# Mutating a minibinder against the Death on curing protein

The target is the Death on curing protein from Sporolactobacillus, or possibly one domain of it.

Target sequence: MTTYLTKGQIVYLNAFLIKRYSSSEDIGIKEPNLLDSAINRPKQSAFGEEAYKTLFEKSAALFQSLAQNHPFYNANKRTAYAALKAFLLQNGYSIEAEQQEKEDFTVKISDQENKVGINEISIWIENHSISKS

Starting binder: MYKMTKKEEKLMKELMKFALEVFKDELEDDKFLGFGVTPEQLKELYEKSARKNGEKIFKALREVGYNV

Computed backbone of the complex, before any changes:
Amino acid sequence: MTTYLTKGQIVYLNAFLIKRYSSSEDIGIKEPNLLDSAINRPKQSAFGEEAYKTLFEKSAALFQSLAQNHPFYNANKRTAYAALKAFLLQNGYSIEAEQQEKEDFTVKISDQENKVGINEISIWIENHSISKS
Amino acid sequence: MYKMTKKEEKLMKELMKFALEVFKDELEDDKFLGFGVTPEQLKELYEKSARKNGEKIFKALREVGYNV
């Protein structure tokens, strides 16, 4: 059974990152509907079948939506990666990547002109994930 | 000054624990190299700062309809 992040958790991650790394920037939700859309995307189903079947596909959907939708005034990319990490952690996985590689991939998937699909994102996530024991 | 309800205080503690676990490795990377602040002391100082900013966090959550 998949454990999903709550709106409060994601908002808190955004605020945490702003206060820690860019404390002069405003905390706040710019586009509440886009935040709700991103949070609910991993849960989507049609005709009784989940749209994102694996944990890694679900995490990819969350990650991409937060990075592209820009639901916050600030720290959207950092929040997207933090939410990805948090989602995996709650479901028994630790994601590990070099700092520059994290940043590069997050920027890549944030660019709406790039055609990085959920499949490619989920493969990247799975390749960098370690099962916790 | 904004006063958190008991329900809000409980949620803040849960969110702080959640965030500390998520950023555990990043907090360890911020350690002093030998200047006498342990990871536990740094964690405690950070938690006090996050509690002080809780008013802004809960105001933002209520503005988007998050029910606490």

All structures and binding effects here are a model's computed guesses, and none has been measured.

## 1. Phe18Val and Val64Ile

Phe18, on the binder's first helix, rests against target Leu5, Gln9, Leu13 and Ala86. Val64, on its second helix, touches target Ile29 and Lys7, with a backbone hydrogen bond to the latter.

Applied to this binder, the pair is predicted to be detrimental to binding, so the starting design remains the reference. No reliable pose emerges. Valine may be too short to replace the ring, or isoleucine too bulky at 64.

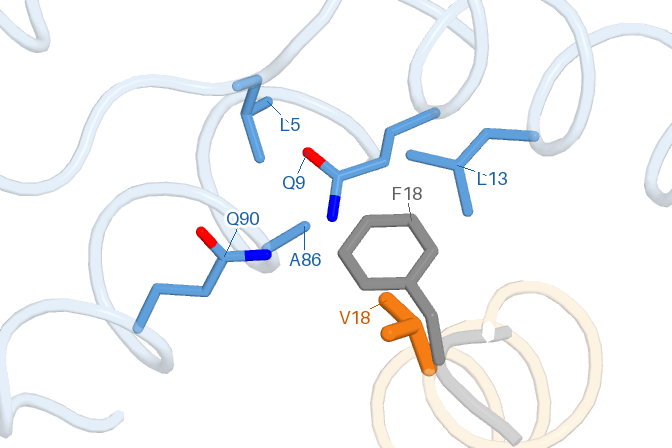
Phe18Val beside target Leu5, Gln9, Leu13 and Ala86, with the old side chain gray, the new one orange and target residues blue. Dashes in these pictures mark polar contacts in a single prediction; a bond that most other predictions lack is treated as absent in the text.

## 2. Tyr46Trp and Tyr66His

Binder Tyr46, on the second helix, contacts target Phe16 and Arg20. Tyr66, in the tail, lies against target Lys7 and Gly8.

Once these mutations are made, the predicted interaction is about the same, and the reference stays. Neither new ring holds a steady contact, while binder Leu15 gains target Gly8. The tyrosines' contacts seem dispensable at this stage.

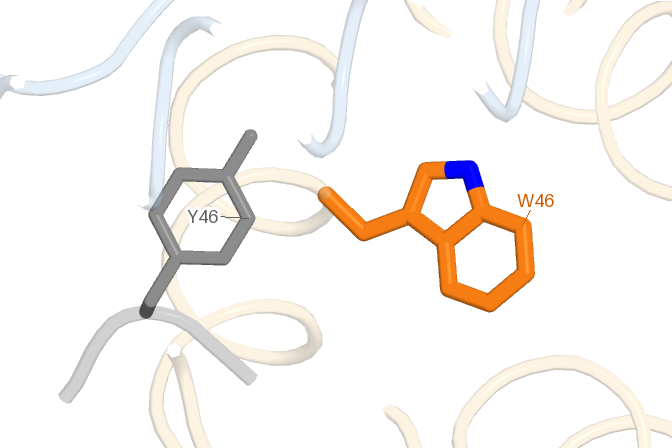
Tyr46Trp, with the old binder laid onto the new pose and no target residue close enough to draw.

## 3. Leu15Glu and Asp30Gln

Binder Leu15, on the first helix, sits against target Gln9 and Tyr12. Asp30, in the loop between the helices, forms a salt bridge with target Arg20.

The model's output is impaired binding, and both mutations are dropped. The binder's placement becomes uncertain. Putting a charge into a packed contact could be costly, as could losing the salt bridge.

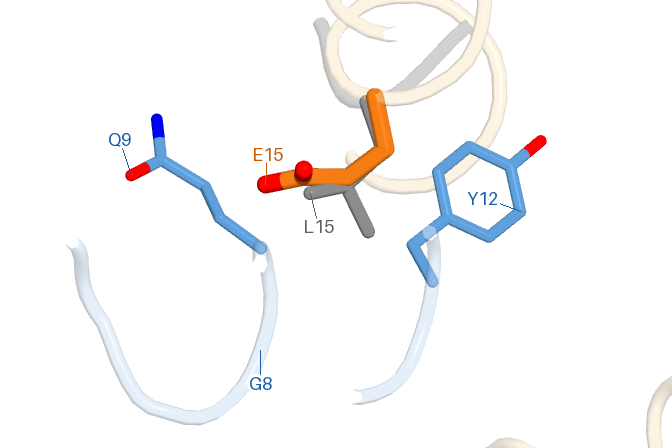
Leu15Glu with target Gly8, Gln9 and Tyr12.

## 4. Phe18Tyr and Ala60Gly

Binder Phe18 occupies the patch around target Leu13 and Ala86, while Ala60, on the second helix, only grazes target Ile29.

Basically, this pair pushes predicted binding sharply downward and is discarded. There is no dependable pose to inspect. The added hydroxyl may suit the largely nonpolar patch poorly, and glycine tends to destabilize helices.

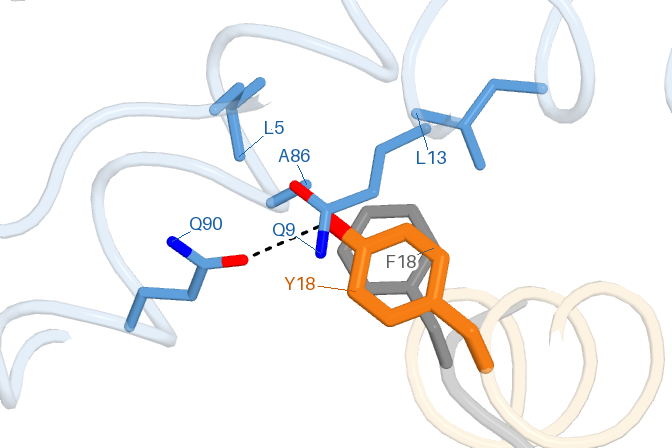
Phe18Tyr among target Leu5, Gln9, Leu13, Ala86 and Gln90.

## 5. Glu26Tyr and Val64Leu

Glu26, in the binder's loop, pairs with target Lys85. Binder Val64 sits against target Lys7 and Ile29.

In this binder, the pair reduces predicted binding and is not kept. The model cannot settle on a placement. Tyrosine gives up the charge pairing, and leucine may fit poorly where the smaller valine sat.

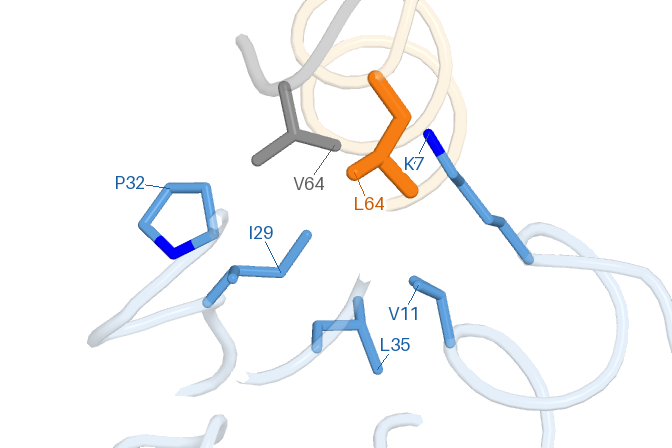
Val64Leu near target Lys7, Val11, Ile29 and Pro32.

## 6. Ala50Thr and Glu63Lys

Both sit on the binder's second helix. Ala50 just brushes target Tyr12, and Glu63 has no lasting target contact.

Applied together, they are predicted to be highly beneficial, and this variant becomes the reference. Thr50 nestles against target Tyr12 and hydrogen bonds to it. Lys63 lies along target Ile29 and hydrogen bonds to its backbone, and binder Tyr66 gains a bond to the backbone of target Gly8. Two underused positions now offer both packing and a polar partner, which probably explains the gain, though their shares cannot be separated.

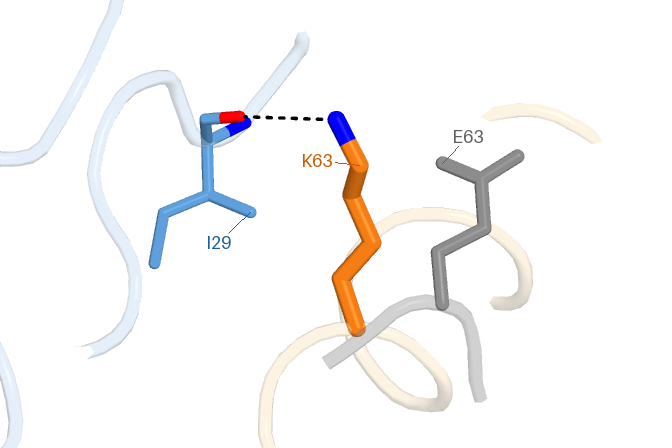
Glu63Lys beside target Ile29.

## 7. Lys56Arg and Val64Met

Lys56, on the binder's second helix, forms a salt bridge with target Asp26 and touches target Ile27. Binder Val64 now contacts target Lys7, Val11, Ile29 and Pro32.

Once both are swapped, the modelled interaction is severely undermined, so the reference stands. No trustworthy pose results. Arginine keeps the charge, so crowding by methionine is my suspicion, given that every larger residue tried at 64 has come in a losing pair.

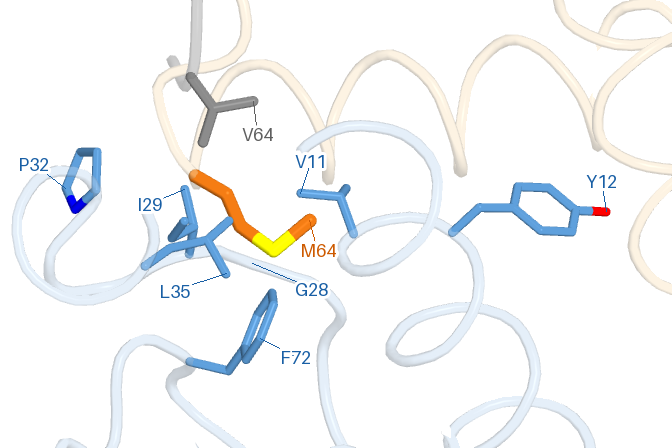
Val64Met, laid onto the earlier design's pose, near target Val11, Ile29, Pro32 and Leu35.

## 8. Phe35Pro and Ser49Phe

Phe35, in the binder's loop, makes no steady target contact. Ser49, on the second helix, scarcely reaches target Lys19.

The model's output is greatly improved binding, and both mutations join the reference. Phe49 spreads across target Ala15, Lys19 and Ile27, plausibly burying nonpolar surface that serine left open. Pro35 has no steady contact but could help by stiffening the loop. Binder Tyr46 loses a hydrogen bond to target Arg20 and picks up target Lys19.

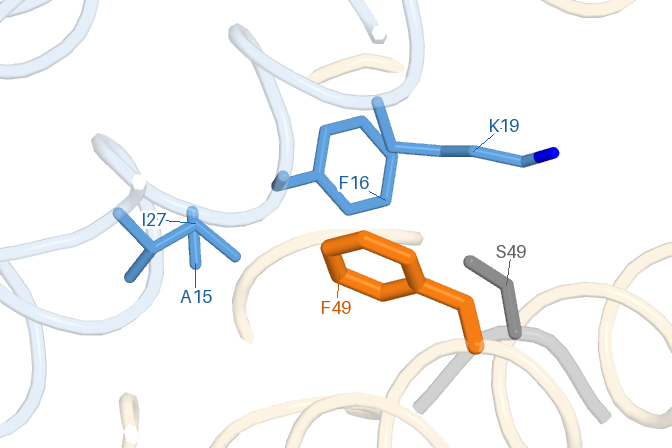
Ser49Phe with target Ala15, Phe16, Lys19 and Ile27.

## 9. Met16Glu and Ala19Ile

On the binder's first helix, Met16 touches target Tyr12, and Ala19 touches target Tyr12 and Phe16.

Basically, the pair sends predicted binding steeply downward and is left behind. Glu16 hardly reaches target Tyr12. Ile19 adds target Leu13, but binder Leu15, Leu20 and Phe23 lose contacts with target Gly8, Phe16 and Ala82, respectively. Extra bulk may be wedging the helix away, while glutamate poorly replaces methionine's greasy chain.

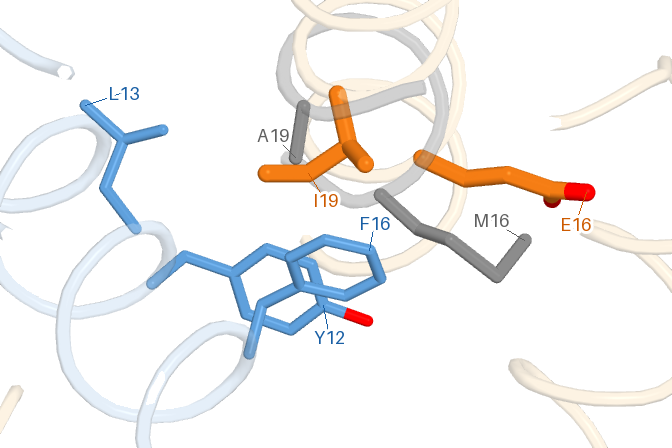
Ala19Ile and Met16Glu with target Tyr12, Leu13 and Phe16.

## 10. Phe18Ala and Leu61Phe

Binder Phe18 covers the patch around target Leu13 and Ala86. Leu61, on the second helix, meets target Gly8 and Val11.

In this binder, the mutations greatly reduce expected binding, and neither is retained. The pose is unresolved. Alanine presumably leaves a cavity, while phenylalanine may be too large so close to the target's helix.

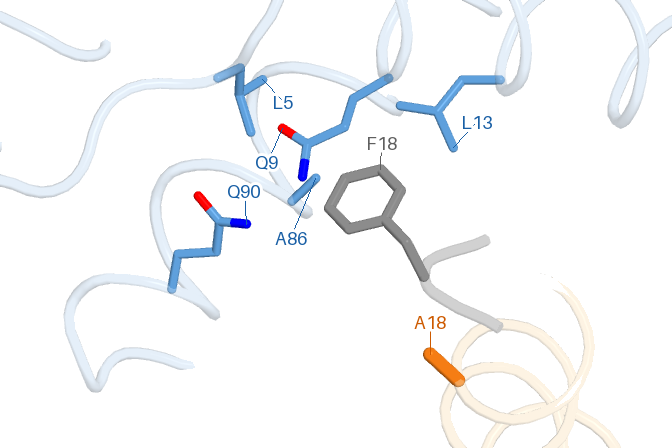
Phe18Ala, laid onto the earlier design's pose, with target Leu5, Gln9, Leu13 and Ala86.

## 11. Leu20Phe and Phe23Asp

On the binder's first helix, Leu20 touches target Phe16, and Phe23 sits against target Phe16, Leu17 and Ala82.

Applied here, the pair is predicted to be strongly detrimental and is rejected. The model finds no convincing arrangement. Forcing aspartate's charge into hydrophobic surroundings is the likelier cause, though Phe20 may contribute.

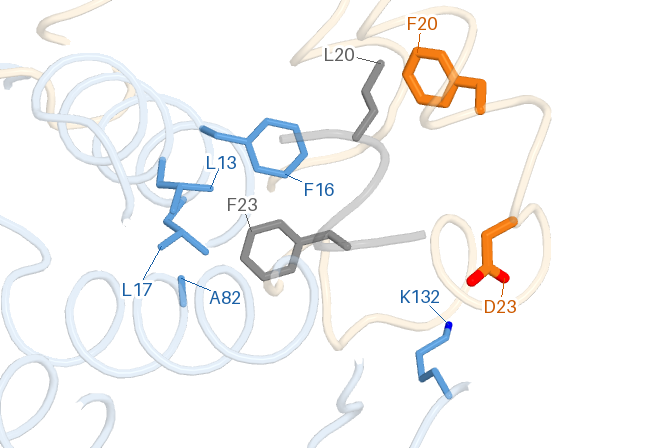
Phe23Asp and Leu20Phe, laid onto the earlier design's pose, near target Leu13, Phe16, Leu17 and Ala82.

## 12. Phe18Trp and Asn53Glu

Binder Phe18 touches target Leu5, Gln9, Leu13 and Ala86. Asn53, on the second helix, lies against target Ile27.

Once these mutations are made, the computed interaction is weakened, and the reference holds. Trp18 hydrogen bonds to target Gln90, and Glu53 pairs with target Lys19. However, Trp18 misses target Leu5, binder Met16 loses target Tyr12, and binder Ala19 and Leu20 lose target Phe16. The new polar bonds apparently do not repay the disturbed packing.

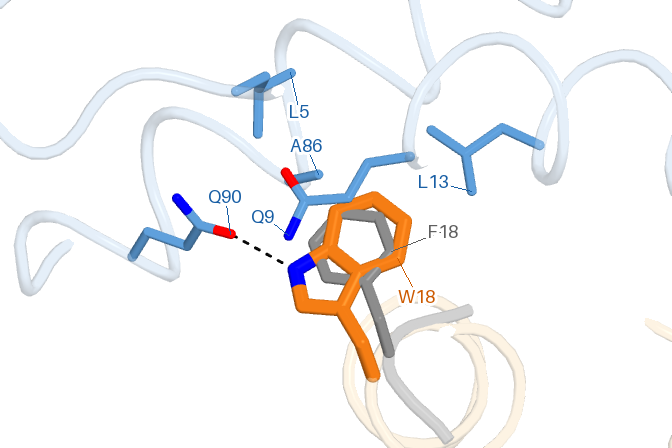
Phe18Trp with target Leu5, Gln9, Leu13, Ala86 and Gln90.

## 13. Phe18Met and Ala19Val

Binder Phe18 reaches from target Leu5 to Ala86, and its neighbor Ala19 faces target Tyr12 and Phe16.

The model's output is poorer binding, so both are dropped. Met18 misses target Leu5, while Val19 keeps alanine's partners. Binder Leu20 again loses target Phe16, and the salt bridge from binder Glu26 to target Lys85 disappears. As with isoleucine, a branched residue at 19 may shift the helix, and methionine may match the patch less well than phenylalanine.

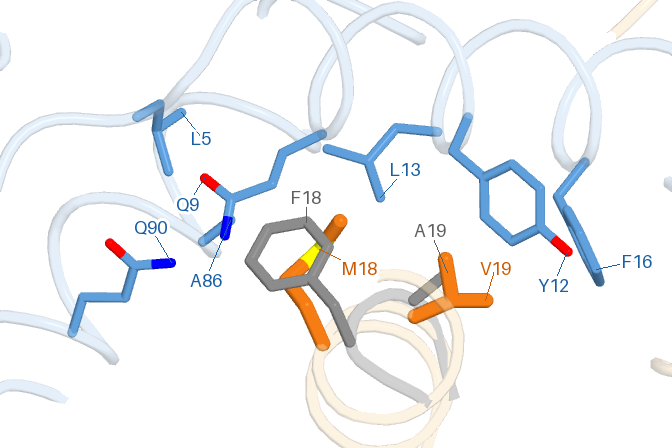
Phe18Met and Ala19Val near target Leu5, Tyr12, Leu13, Phe16 and Ala86.

## 14. Thr38Ser and Tyr46Leu

Thr38, in the binder's loop, has no stable target contact. Binder Tyr46 leans on target Phe16 and Lys19.

Basically, this pair pushes predicted binding strongly upward, giving a new reference. Leu46 keeps only target Phe16, and Ser38 stays out of contact. Elsewhere, binder Val22 gains target Leu13, Asp25 pairs with target Lys85, and Asp30 makes a backbone hydrogen bond to target Tyr21, although Ala19 and Leu20 lose target Phe16. The mutated residues' own contacts do not explain the gain; perhaps the loop settles better.

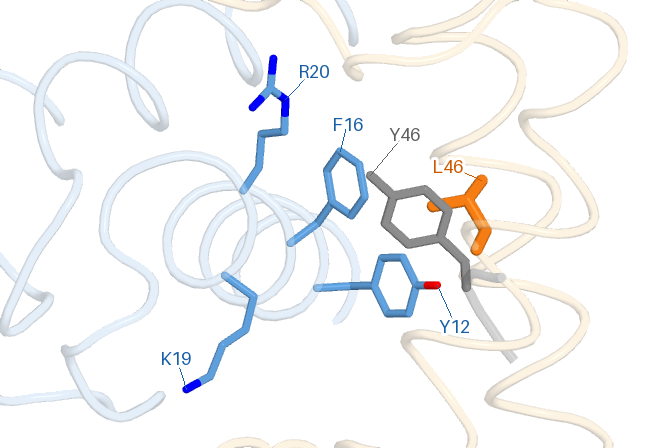
Tyr46Leu with target Tyr12, Phe16, Lys19 and Arg20.

## 15. Asp29Lys and Lys56Glu

Asp29, in the binder's loop, grazes target Gln99. Binder Lys56 pairs with target Asp26 and touches target Ile27, with the like-charged target Lys19 nearby.

In this binder, the two charge reversals lower predicted binding and are not adopted. Lys29 remains marginal. Glu56 keeps target Ile27 but now sits near the negative target Asp26, so trading attraction for repulsion is a likely cause.

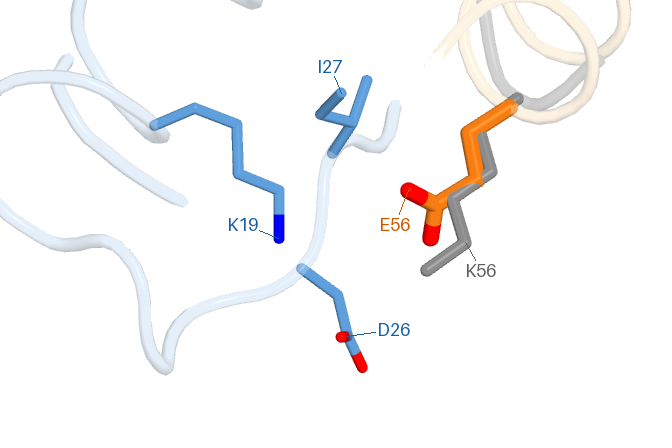
Lys56Glu with target Lys19, Asp26 and Ile27.

## 16. Glu26Gln and Asp29Leu

Binder Glu26 now bridges target Lys85 and Lys102, while Asp29 only skims target Gln99.

Applied to this binder, the pair is predicted to be very harmful and is set aside. Neither new residue holds a contact. Binder Asp30 also loses target Gln99 and Lys102, and Lys31 loses its backbone bond to target Arg78. Removing negative charge probably loosens the loop from this basic surface.

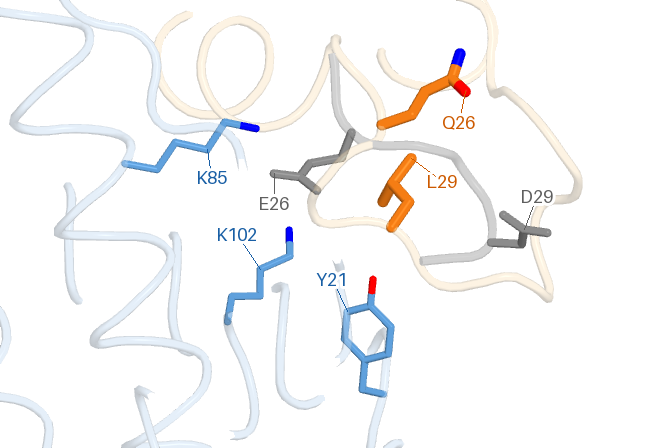
Glu26Gln and Asp29Leu near target Tyr21, Lys85 and Lys102.

## 17. Glu26Asp and Lys31Glu

Binder Glu26 pairs with target Lys85 and Lys102. Lys31, in the same loop, rests on target Gln99 and makes backbone hydrogen bonds to it and to target Arg78.

Once these mutations are made, the predicted interaction is undermined, leaving the reference unchanged. Asp26 reaches only target Lys85, Glu31 makes just glancing contacts, and binder Asp25 loses its salt bridge. Side-chain reach and loop shape seem to matter as well as charge.

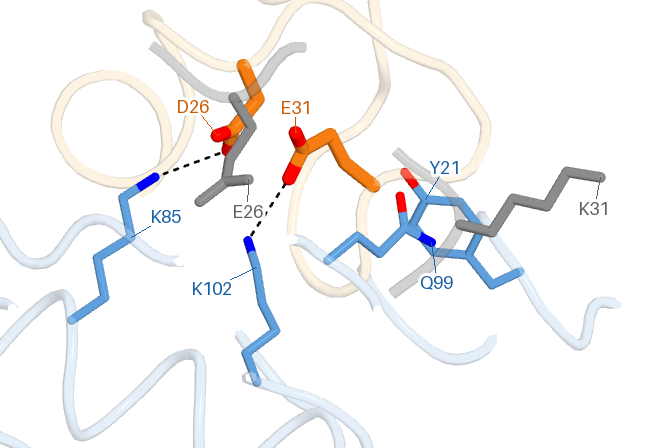
Lys31Glu and Glu26Asp with target Tyr21, Lys85, Gln99 and Lys102.

## 18. Val22Asn and Phe49Leu

Val22, on the binder's first helix, touches target Leu13 and Ala86 and has a backbone hydrogen bond to target Lys85. Binder Phe49 covers target Tyr12, Ala15, Phe16 and Lys19.

The model's output is badly impaired binding, and neither mutation is kept. No clear pose remains. Asparagine is probably too polar for its spot, and leucine may cover too little of the ring's footprint.

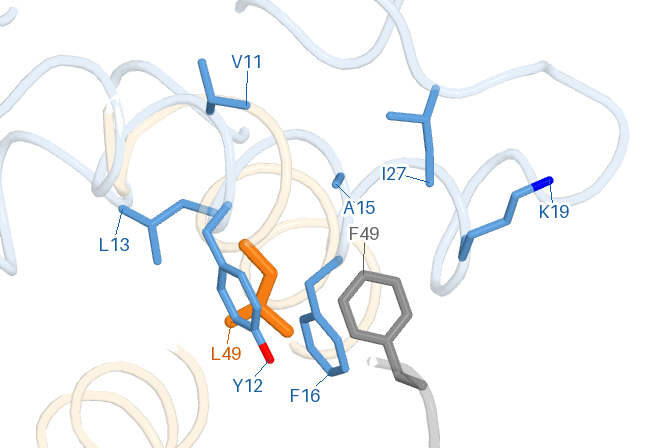
Phe49Leu, laid onto the earlier design's pose, near target Tyr12, Ala15, Phe16 and Lys19.

## What this target wants from a binder

The best design is variant 14, carrying Phe35Pro, Thr38Ser, Tyr46Leu, Ser49Phe, Ala50Thr and Glu63Lys. It is predicted to bind far better than the start, with a confidently modelled interface.

Final binder: MYKMTKKEEKLMKELMKFALEVFKDELEDDKFLGPGVSPEQLKELLEKFTRKNGEKIFKALRKVGYNV

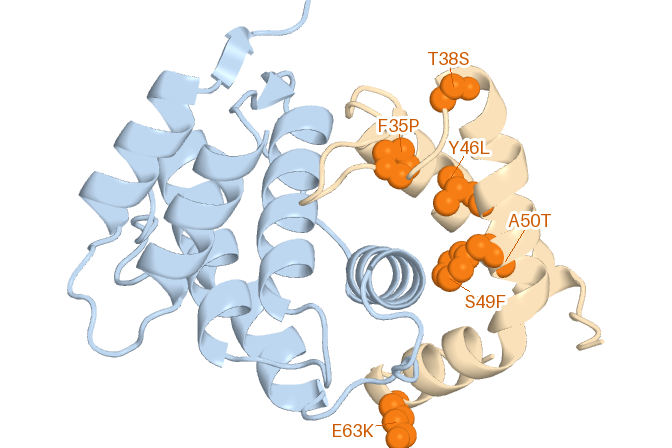
The final complex, with the target pale blue, the binder pale orange and side chains that differ from the start as orange spheres.

Because mutations came in pairs, each positional preference is an inference. The predictions favor close nonpolar packing along the target helix bearing Tyr12, Leu13 and Phe16. On the binder, that means phenylalanine at 18, 23 and 49, aliphatic side chains at 15, 16, 22, 46 and 61, and compact Ala19 and Val64. Binder Thr50 adds a hydrogen bond to target Tyr12, and Lys63 rests against target Ile29.

Around that core, the predictions favor matched charges: binder Asp25, Glu26 and Asp30 facing target Lys85 and Lys102, and binder Lys56 facing target Asp26. The loop also makes backbone bonds to target Arg20, Tyr21, Arg78 and Gln99, while binder Phe32 and Leu33, never mutated, sit against target Arg78 and Tyr81.

They disfavor replacing binder Phe18, enlarging positions 19 or 64, putting polar or charged groups into the hydrophobic contacts, neutralizing or shortening Glu26, and reversing the charge at 56.